# Tuning an antibody Fv against ribosomal protein uL29

The target is the bacterial large ribosomal subunit protein uL29.

Target sequence: MKMHEINELSLDELKLQLEDTKEELANLRYQKALGQLNNPLRLRIVRREIARLNTVFHEYEIGIRKRPGEVQEEK

Starting Fv, with VH and VL each numbered sequentially: VH: EVQLVESGGGLVQPGRSLRLSCAASGFTVSSYGMHWARQVPGKGLEWVSGISPDEGITEYADSVKGRFAMSRDNAKNSLYLEMNSLRTEDTALYYCAKARPTLIADRFGGMDVWGQGTTVTVSS VL: DIQMTQSPSSLSASVGDRVTITCRASQSIKGYLSWYQQKPGKAPKLLINSATSLQSGVPPWFSGSGSGTDFTLTISSLQPEDFATYYCQQYKNTPLTFGQGTKVEIK

Co-folded model of the target and the binder:
């Protein structure tokens, strides 16, 4: 997902996809532990996207990223 | 403005072929999941096919698998649906639609922009 | 394949009524559900994505709820422009599937 596409999504849409992708990561890790992982590239892609979204959520927490349509109050 | 315009519908005999086109403007088609859906007049909506962003992985409804081929031309910012071995039950209004962005590129989102549709009639 | 069952298939209501449409999936789709409005002769319009996310330009008297298998579209106060057919759609797994639709008519 590209950065401008992240800005198109609502918080509800982002949270749903993040939590579902974390479940996929857990399943892929379980498959790898059993020696049954068919697609190691998928594991790398999923880890990368989760890390990116965690960074985006952290940026919202510390105020350096503004949500679409959000009005930021002046200090 | 984001827009989708379908074309290429018409009247064809069973067993023949037809190619639908969908011209997109206001966004890059390869950046989003894209879909074909259809609707028989007076009936509900049916998903036909989808193409994933970037890689262009295609998926099809069972009713059209092996007969229809969906493709994308990034230079023309357009989608195509090649419809082969057409049957009378393929008669419908065909829509193309843009999906909302997804975290993982091989997933499909909800369809946030639709064209006005193009009519395909398959009749003897 | 995931089956989507809407209820009711049709209803009659008056302006100002609270209208509730339900959609049931044959297996969990988590929150991967969209609601569409379609008026005669027009393309479908996305109202709600991810079960609860109201799309830009959609009136505030529409809302969506639910997760897993049971979902609800609520029109809290029906307006004259809301007489239409409504569809749910799952996008958790291919093939993507729609409910059969719910026609909302003026009483």
């Amino acid at each position: 997902m590209k950065m401008h596409e992240i800005n198109e999504l609502s918080l509800d849409e982002l949270k749903l996809q993040l939590e579902d992708t974390k479940e996929e990561l857990a399943n892929l890790r379980y498959q790898k532990a059993l020696g049954q992982l068919n697609n190691p590239l998928r594991l790398r892609i999923v880890r990368r996207e989760i890390a990116r979204l965690n960074t985006v959520f952290h940026e919202y927490e510390i105020g350096i990223r503004k949500r679409p349509g959000e009005v930021q109050e002046e200090k | 403005e984001v827009q989708l315009v379908e074309s290429g519908g018409g009247l064809v005999q069973p067993g023949r072929s037809l190619r639908l086109s969908c011209a997109a403007s206001g966004f890059t088609v390869s950046s989003y999941g894209m879909h074909w859906a259809r609707q028989v007049p007076g009936k509900g909506l049916e998903w036909v096919s989808g193409i994933s962003p970037d890689e262009g992985i295609t998926e099809y409804a069972d009713s059209v698998k092996g007969r229809f081929a969906m493709s994308r031309d990034n230079a023309k910012n357009s989608l195509y649906l090649e419809m082969n071995s057409l049957r009378t039950e393929d008669t419908a209004l065909y829509y193309c639609a843009k999906a909302r962005p997804t975290l993982i590129a091989d997933r499909f989102g909800g369809m946030d922009v639709w064209g006005q549709g193009t009519t395909v009639t398959v009749s003897s | 394949d995931i089956q989507m069952t809407q209820s009711p298939s049709s209803l009659s209501a008056s302006v100002g009524d609270r209208v509730t449409i339900t959609c049931r999936a044959s297996q969990s789709i988590k929150g991967y559900l969209s609601w569409y409005q379609q008026k005669p002769g027009k393309a479908p319009k996305l109202l709600i994505n991810s079960a609860t996310s109201l799309q830009s330009g959609v009136p505030p008297w529409f809302s969506g709820s639910g997760s897993g298998t049971d979902f609800t579209l609520t029109i809290s106060s029906l307006q004259p422009e809301d007489f239409a057919t409504y569809y749910c759609q799952q996008y958790k797994n291919t093939p993507l599937t729609f409910g059969q639709g719910t026609k909302v008519e003026i009483k």

All structures and outcomes here are computed predictions, not measurements, and real binding may differ.

## VL Lys30Pro + Tyr32Pro

What do two prolines do in CDR-L1? VL Lys30 forms salt bridges with target Asp20 and Glu23, while VL Tyr32 lies against target Leu16 and hydrogen-bonds to Asp20.

Predicted affinity is about the same, and the starting design remains the baseline. Both prolines touch target Asp20, and VL Pro30 also meets Glu23, but the polar bonds are gone. Those bonds may add little, or the new packing may offset their loss.

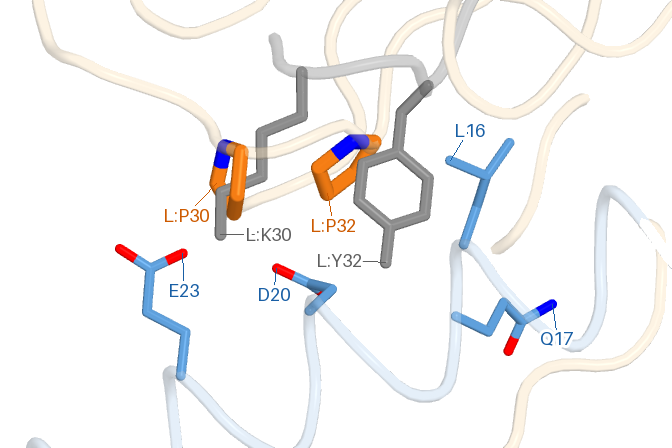
VL Lys30Pro + Tyr32Pro beside target Leu16, Gln17, Asp20 and Glu23, with old side chains gray, new ones orange and target residues blue. Here and below, any dashes link polar atoms that lie close in one sampled model; the description keeps to bonds found in a majority of the models.

## VL Tyr32Ser + Ser53Arg

How does a small serine at VL 32 combine with an arginine in CDR-L2? VL Tyr32 covers target Leu16 and Asp20, and VL Ser53 hydrogen-bonds to target Ser10 and touches Glu13.

Predicted affinity falls. The mutant cannot be placed on the target with confidence, so there are no reliable contacts to explain why.

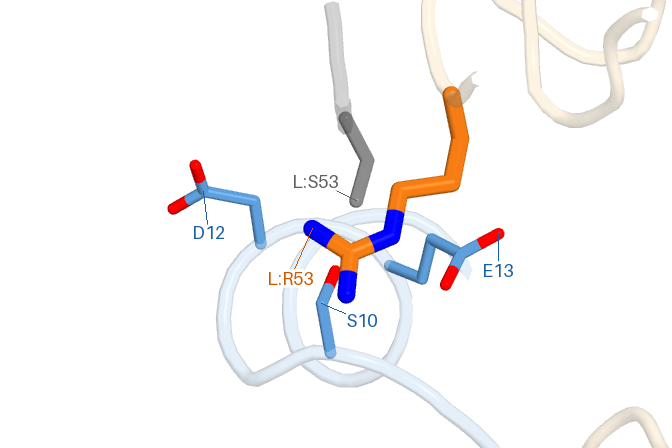
VL Ser53Arg with target Ser10, Asp12 and Glu13.

## VH Lys98Arg + VL Tyr32Lys

What about an arginine at the base of CDR-H3 and a lysine in CDR-L1? VH Lys98 only grazes target Glu8, and VL Tyr32 rests on target Leu16 and Asp20.

This mutant is inferior by the score. A lysine near target Asp20 looks attractive on paper, but no dependable binding geometry emerges, and neither substitution can be blamed alone.

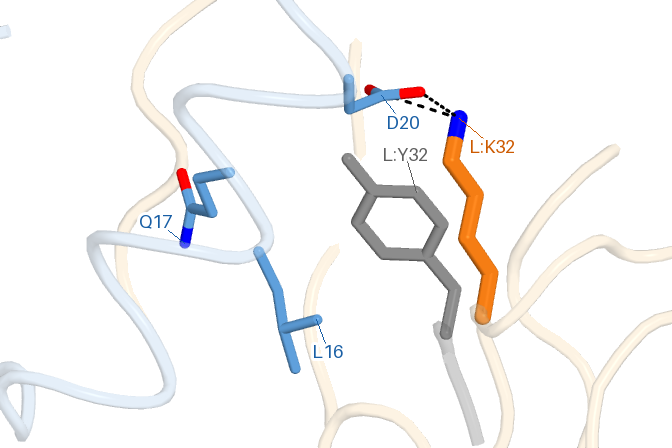
VL Tyr32Lys with target Leu16, Gln17 and Asp20.

## VH Ile104Leu

Does moving one methyl branch in CDR-H3 matter? VH Ile104 sits against Thr21, Val46 and Glu49 on the target's helices.

Predicted affinity rises, and this mutant becomes the baseline. Leucine touches the same residues, so the contacts do not explain the gain. Branching farther from the backbone may let it settle more comfortably.

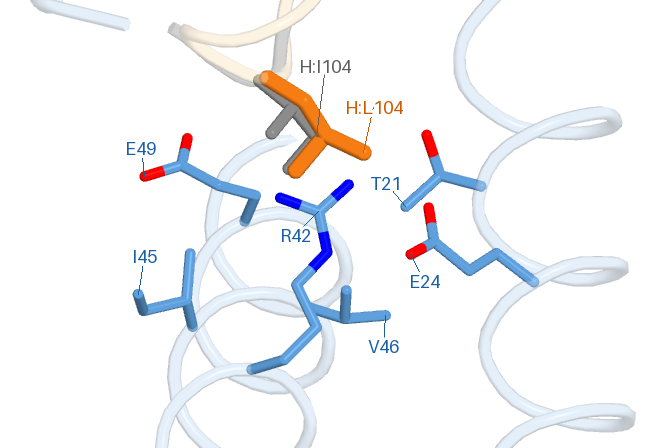
VH Ile104Leu among target Thr21, Glu24, Arg42, Ile45, Val46 and Glu49.

## VL Thr52Leu

What happens when a polar CDR-L2 residue turns hydrophobic? VL Thr52 hydrogen-bonds to target Asp12.

Predicted affinity holds steady, and the baseline stays. Leucine loses the bond and hardly reaches Asp12, which suggests that this interaction contributes little.

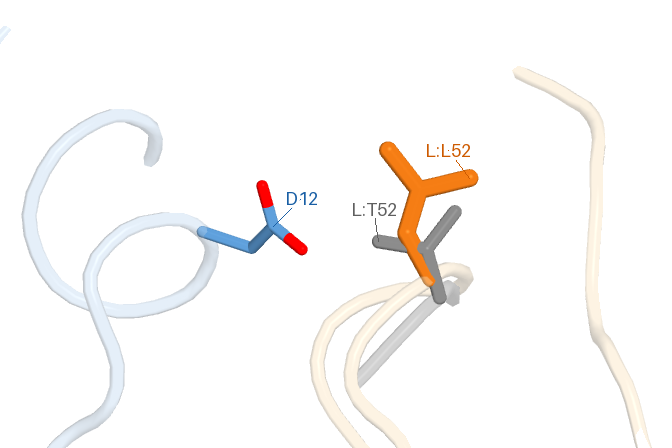
VL Thr52Leu next to target Asp12.

## VH Leu103Phe + Leu104Glu

How does CDR-H3 respond to an aromatic ring and an acid? VH Leu103 nestles among target Met1, Gln17, Thr21, Glu49 and Leu53, and VH Leu104 meets target Thr21, Val46 and Glu49.

The modelled interface deteriorates. Phenylalanine keeps most contacts but misses target Leu53. Glutamate gives up the leucine's packing and pairs with target Arg42, close to the like charge of Glu24. The salt bridges from VH Asp106 to target Arg42 and from VH Arg107 to target Glu24 disappear. The acid plausibly upsets this charge network, though the ring may share the blame.

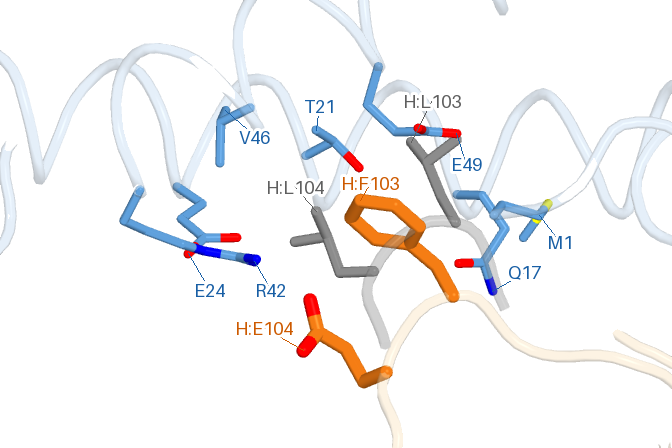
VH Leu103Phe + Leu104Glu with target Met1, Gln17, Thr21, Glu24, Arg42, Val46 and Glu49.

## VL Gly31Glu

What does an acidic side chain do where there is none? VL Gly31 makes only glancing contact with target Leu16.

Predicted affinity decreases. Glutamate does reach Leu16, but over in CDR-H3, VH Leu103 loses target Thr21 and Glu49, and VH Pro101 loses a backbone hydrogen bond to target Gln17. Added bulk may shift the Fv, and negative charge may be unwelcome on this acidic surface.

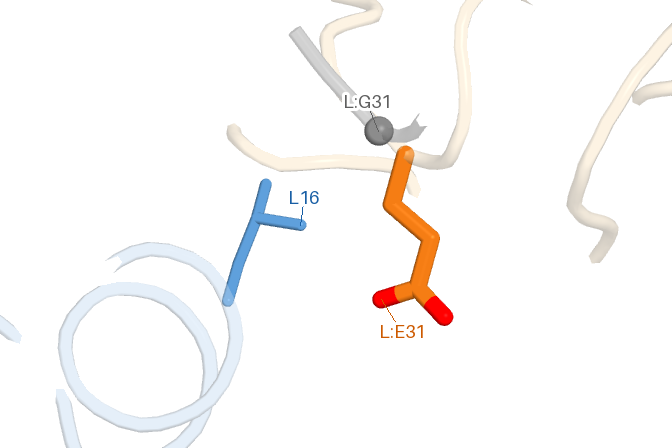
VL Gly31Glu beside target Leu16.

## VL Gly31Met

And what of an uncharged, flexible side chain at the same spot? The baseline's VL Gly31 just brushes target Leu16.

Methionine, too, is inferior by the score. It rests on Leu16, and VH Leu104 gains contact with target Glu24, so the contacts reveal no obvious penalty. Charge cannot explain both results at VL 31; the loop may need glycine's small size or backbone freedom.

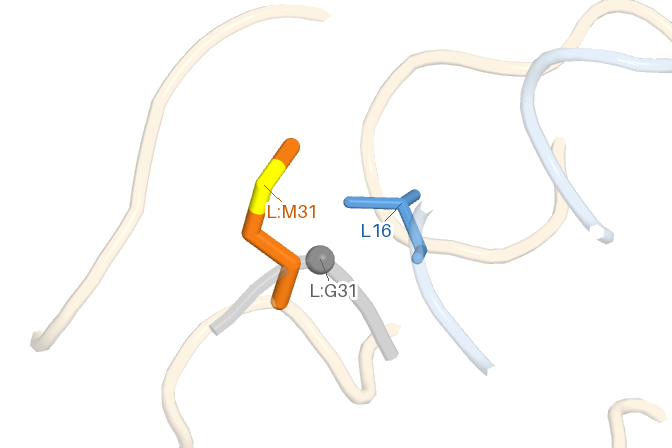
VL Gly31Met beside target Leu16.

## VH Pro101Gly

What follows when a rigid CDR-H3 residue becomes flexible? VH Pro101 lies against target Glu5, Glu8 and Leu9, with a backbone hydrogen bond to Gln17.

Predicted affinity falls sharply, and the prediction no longer settles on a trustworthy arrangement. Proline probably does two jobs that glycine cannot: supplying a packing surface and holding the loop in shape.

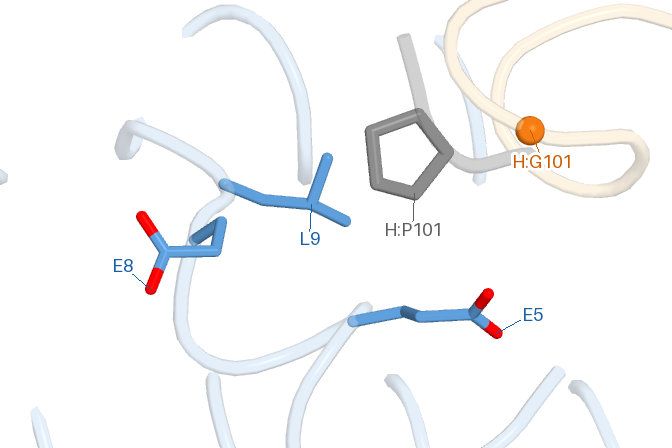
VH Pro101Gly with target Glu5, Glu8 and Leu9.

## VH Ala99Gly + Leu103Ile

What comes of trimming one CDR-H3 residue and rebranching another? VH Ala99 has no lasting target contact, while VH Leu103 touches target Met1, Gln17, Thr21, Glu49 and Leu53.

The modelled interface improves, and both substitutions join the baseline. Isoleucine trades target Thr21 for Leu18 and keeps the backbone hydrogen bond to Gln17, although VH Pro101 loses its own. A more hydrophobic fit could be responsible, but glycine might also help the loop adjust.

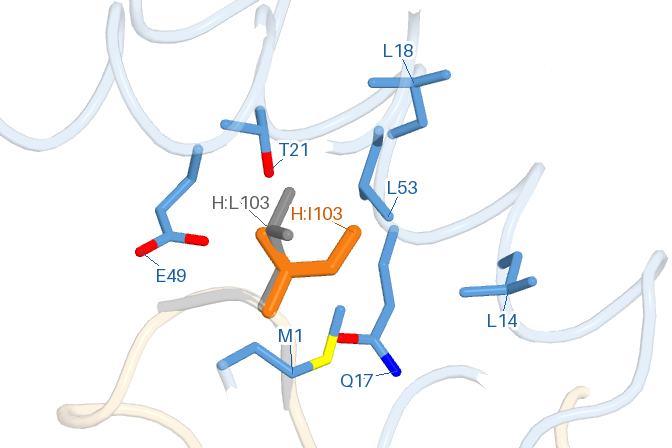
VH Leu103Ile among target Met1, Leu14, Gln17, Leu18, Thr21, Glu49 and Leu53.

## VH Ile103Leu + VL Thr52Ser

What if leucine returns, along with a serine in CDR-L2? VH Ile103 contacts target Met1, Gln17, Leu18, Glu49 and Leu53, and VL Thr52 bonds to target Asp12.

Predicted affinity decreases. Leucine reaches neither Leu18 nor Leu53, serine scarcely meets Asp12, and the CDR-H3 salt bridges to target Arg42 and Glu24 are lost. Since the Asp12 bond seems dispensable in VL Thr52Leu, the CDR-H3 change is the likelier cause, though it is not isolated.

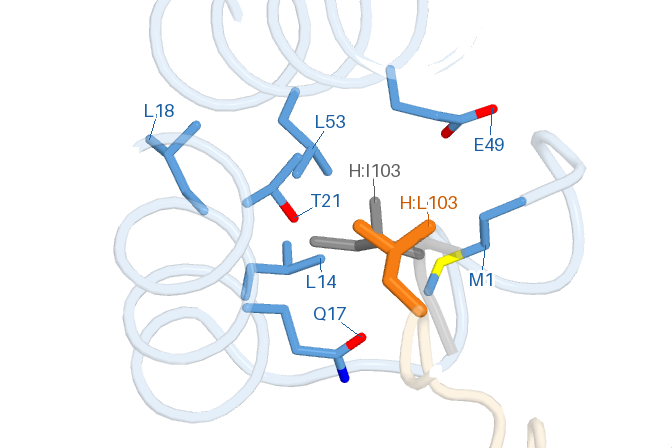
VH Ile103Leu with target Met1, Leu14, Gln17, Leu18, Thr21, Glu49 and Leu53.

## VH Tyr32Arg + Ser52Thr

How do an arginine in CDR-H1 and a threonine in CDR-H2 fare? VH Tyr32 touches and hydrogen-bonds to target Glu8, whereas VH Ser52 makes no consistent contact.

Predicted affinity increases, and the pair is carried forward as the baseline. Arginine forms salt bridges with both target Glu5 and Glu8, while threonine stays out of steady contact. Matching this acidic patch with a long, positive side chain is the likely benefit, although an indirect effect of threonine remains possible.

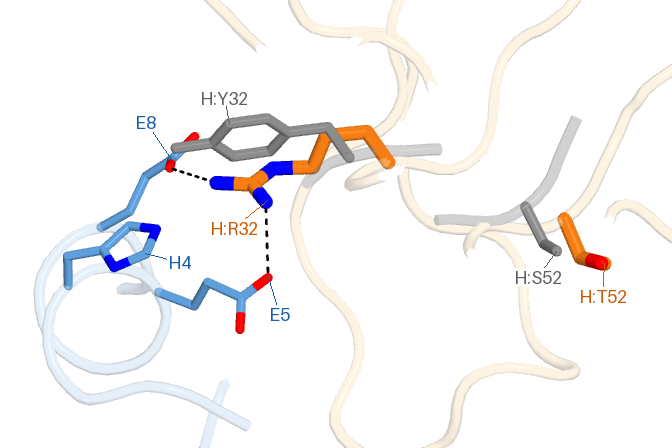
VH Tyr32Arg + Ser52Thr with target His4, Glu5 and Glu8.

## VH Ile103Leu + Asp106Thr

What does leucine at VH 103 do when a nearby acid is also removed? VH Ile103 occupies the patch around target Leu18 and Leu53, and VH Asp106 pairs with target Arg42.

The modelled interface deteriorates. Threonine finds no stable partner, and leucine loses target Leu18 and Glu49 while picking up Leu9. VH Leu104 moves from target Thr21 toward Ile45 and Glu49, and VH Arg107 loses its bridge to target Asp20. The loop appears to sit differently, which either substitution could cause.

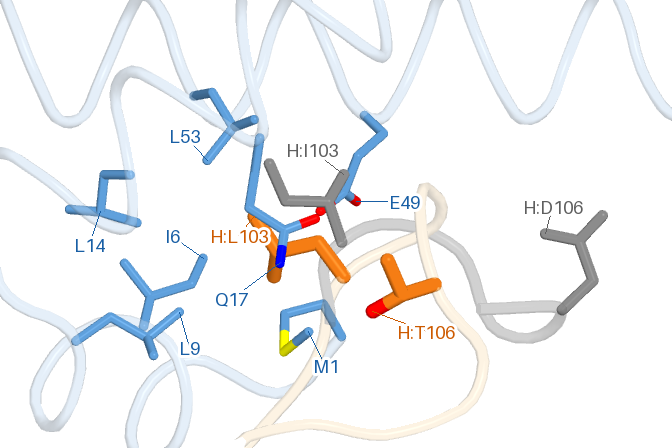
VH Ile103Leu + Asp106Thr with target Met1, Ile6, Leu9, Leu14, Gln17, Glu49 and Leu53.

## VL Gly31Met + Ser53Arg

How do two longer VL side chains behave together? VL Gly31 skims target Leu16, and VL Ser53 hydrogen-bonds to target Ser10 and leans on Glu13.

The mutant is inferior by the score. Methionine touches Leu16, while arginine touches Ser10 without a hydrogen bond and forms no salt bridge with the nearby acids. VH Ile103 also loses target Glu49, and VH Arg107 its bridge to target Asp20. Methionine alone is unfavorable on an earlier baseline, so the arginine's share is uncertain.

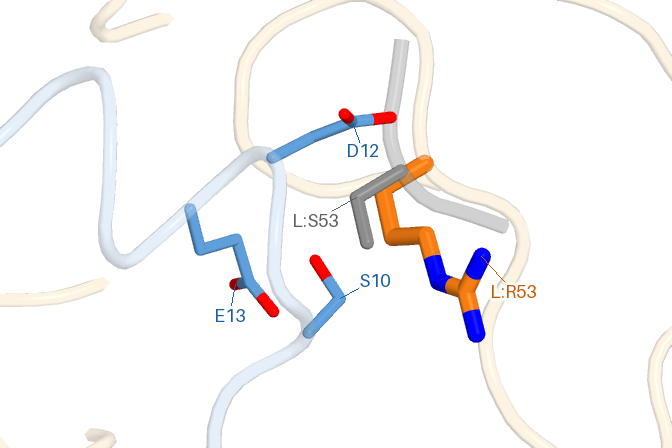
VL Ser53Arg near target Ser10, Asp12 and Glu13.

## VH Ile103Leu + Asp112Lys

What happens when leucine at VH 103 comes with a charge reversal? VH Ile103 touches target Met1, Gln17, Leu18, Glu49 and Leu53, and VH Asp112 lies near the like-charged target Glu8.

Predicted affinity is essentially unchanged, so the baseline stands. Leucine swaps target Leu18 for Thr21, and lysine removes the acid pairing without making a steady contact itself. Links from VH Lys98 to target Glu8, VH Arg107 to target Asp20 and VL Thr52 to target Asp12 are lost. Relieved repulsion may balance these losses, or both substitutions may be nearly neutral.

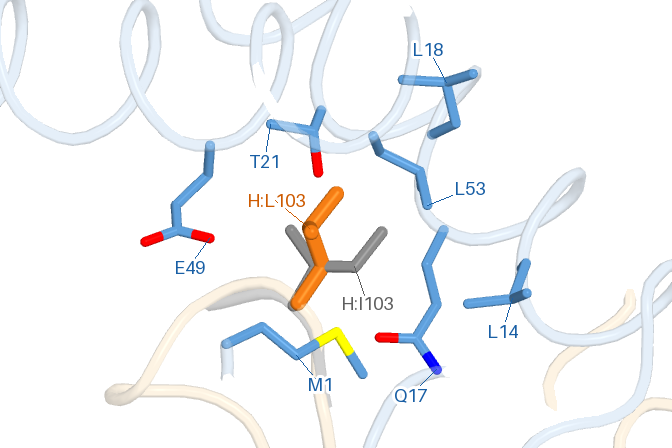
VH Ile103Leu surrounded by target Met1, Leu14, Gln17, Leu18, Thr21, Glu49 and Leu53.

## VH Tyr32Arg + Ser52Thr + Ala99Gly + Leu103Ile + Ile104Leu

The best design overall carries these five VH substitutions and an unchanged VL. It is far superior to the start by the score, and its interface is predicted with moderate confidence.

Final sequence: VH: EVQLVESGGGLVQPGRSLRLSCAASGFTVSSRGMHWARQVPGKGLEWVSGITPDEGITEYADSVKGRFAMSRDNAKNSLYLEMNSLRTEDTALYYCAKGRPTILADRFGGMDVWGQGTTVTVSS VL: DIQMTQSPSSLSASVGDRVTITCRASQSIKGYLSWYQQKPGKAPKLLINSATSLQSGVPPWFSGSGSGTDFTLTISSLQPEDFATYYCQQYKNTPLTFGQGTKVEIK

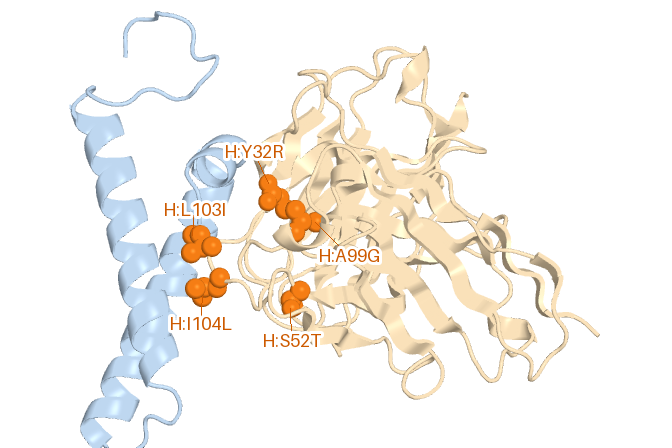
The whole final complex, with the target pale blue, the binder pale orange and side chains that differ from the start as orange spheres.

## What uL29 wants from a binder

The predictions favor an interface carried by CDR-H3, with proline at VH 101 against target Glu5, Glu8 and Leu9, and branched aliphatic residues at VH 103 and 104. Leucine at VH 104, on target Thr21 and Val46, is the only gain traced to a single substitution. Isoleucine at VH 103 reaches target Leu18 and Leu53, but its edge over leucine is less certain because it is never tested alone.

Around that core, the predictions favor complementary charges. VH Arg32 and Lys98 face the target's Glu5 and Glu8 patch, VH Arg100 pairs with target Glu13, VH Arg107 with target Asp20 and Glu24, and VH Asp106 with target Arg42.

VL appears able to spare its polar bonds at positions 30, 32 and 52, although mutants that include serine or lysine at VL 32, or arginine at VL 53, fare worse. The predictions argue against glutamate or methionine in place of VL Gly31, against phenylalanine and glutamate together at VH 103 and 104, and most strongly against glycine in place of VH Pro101.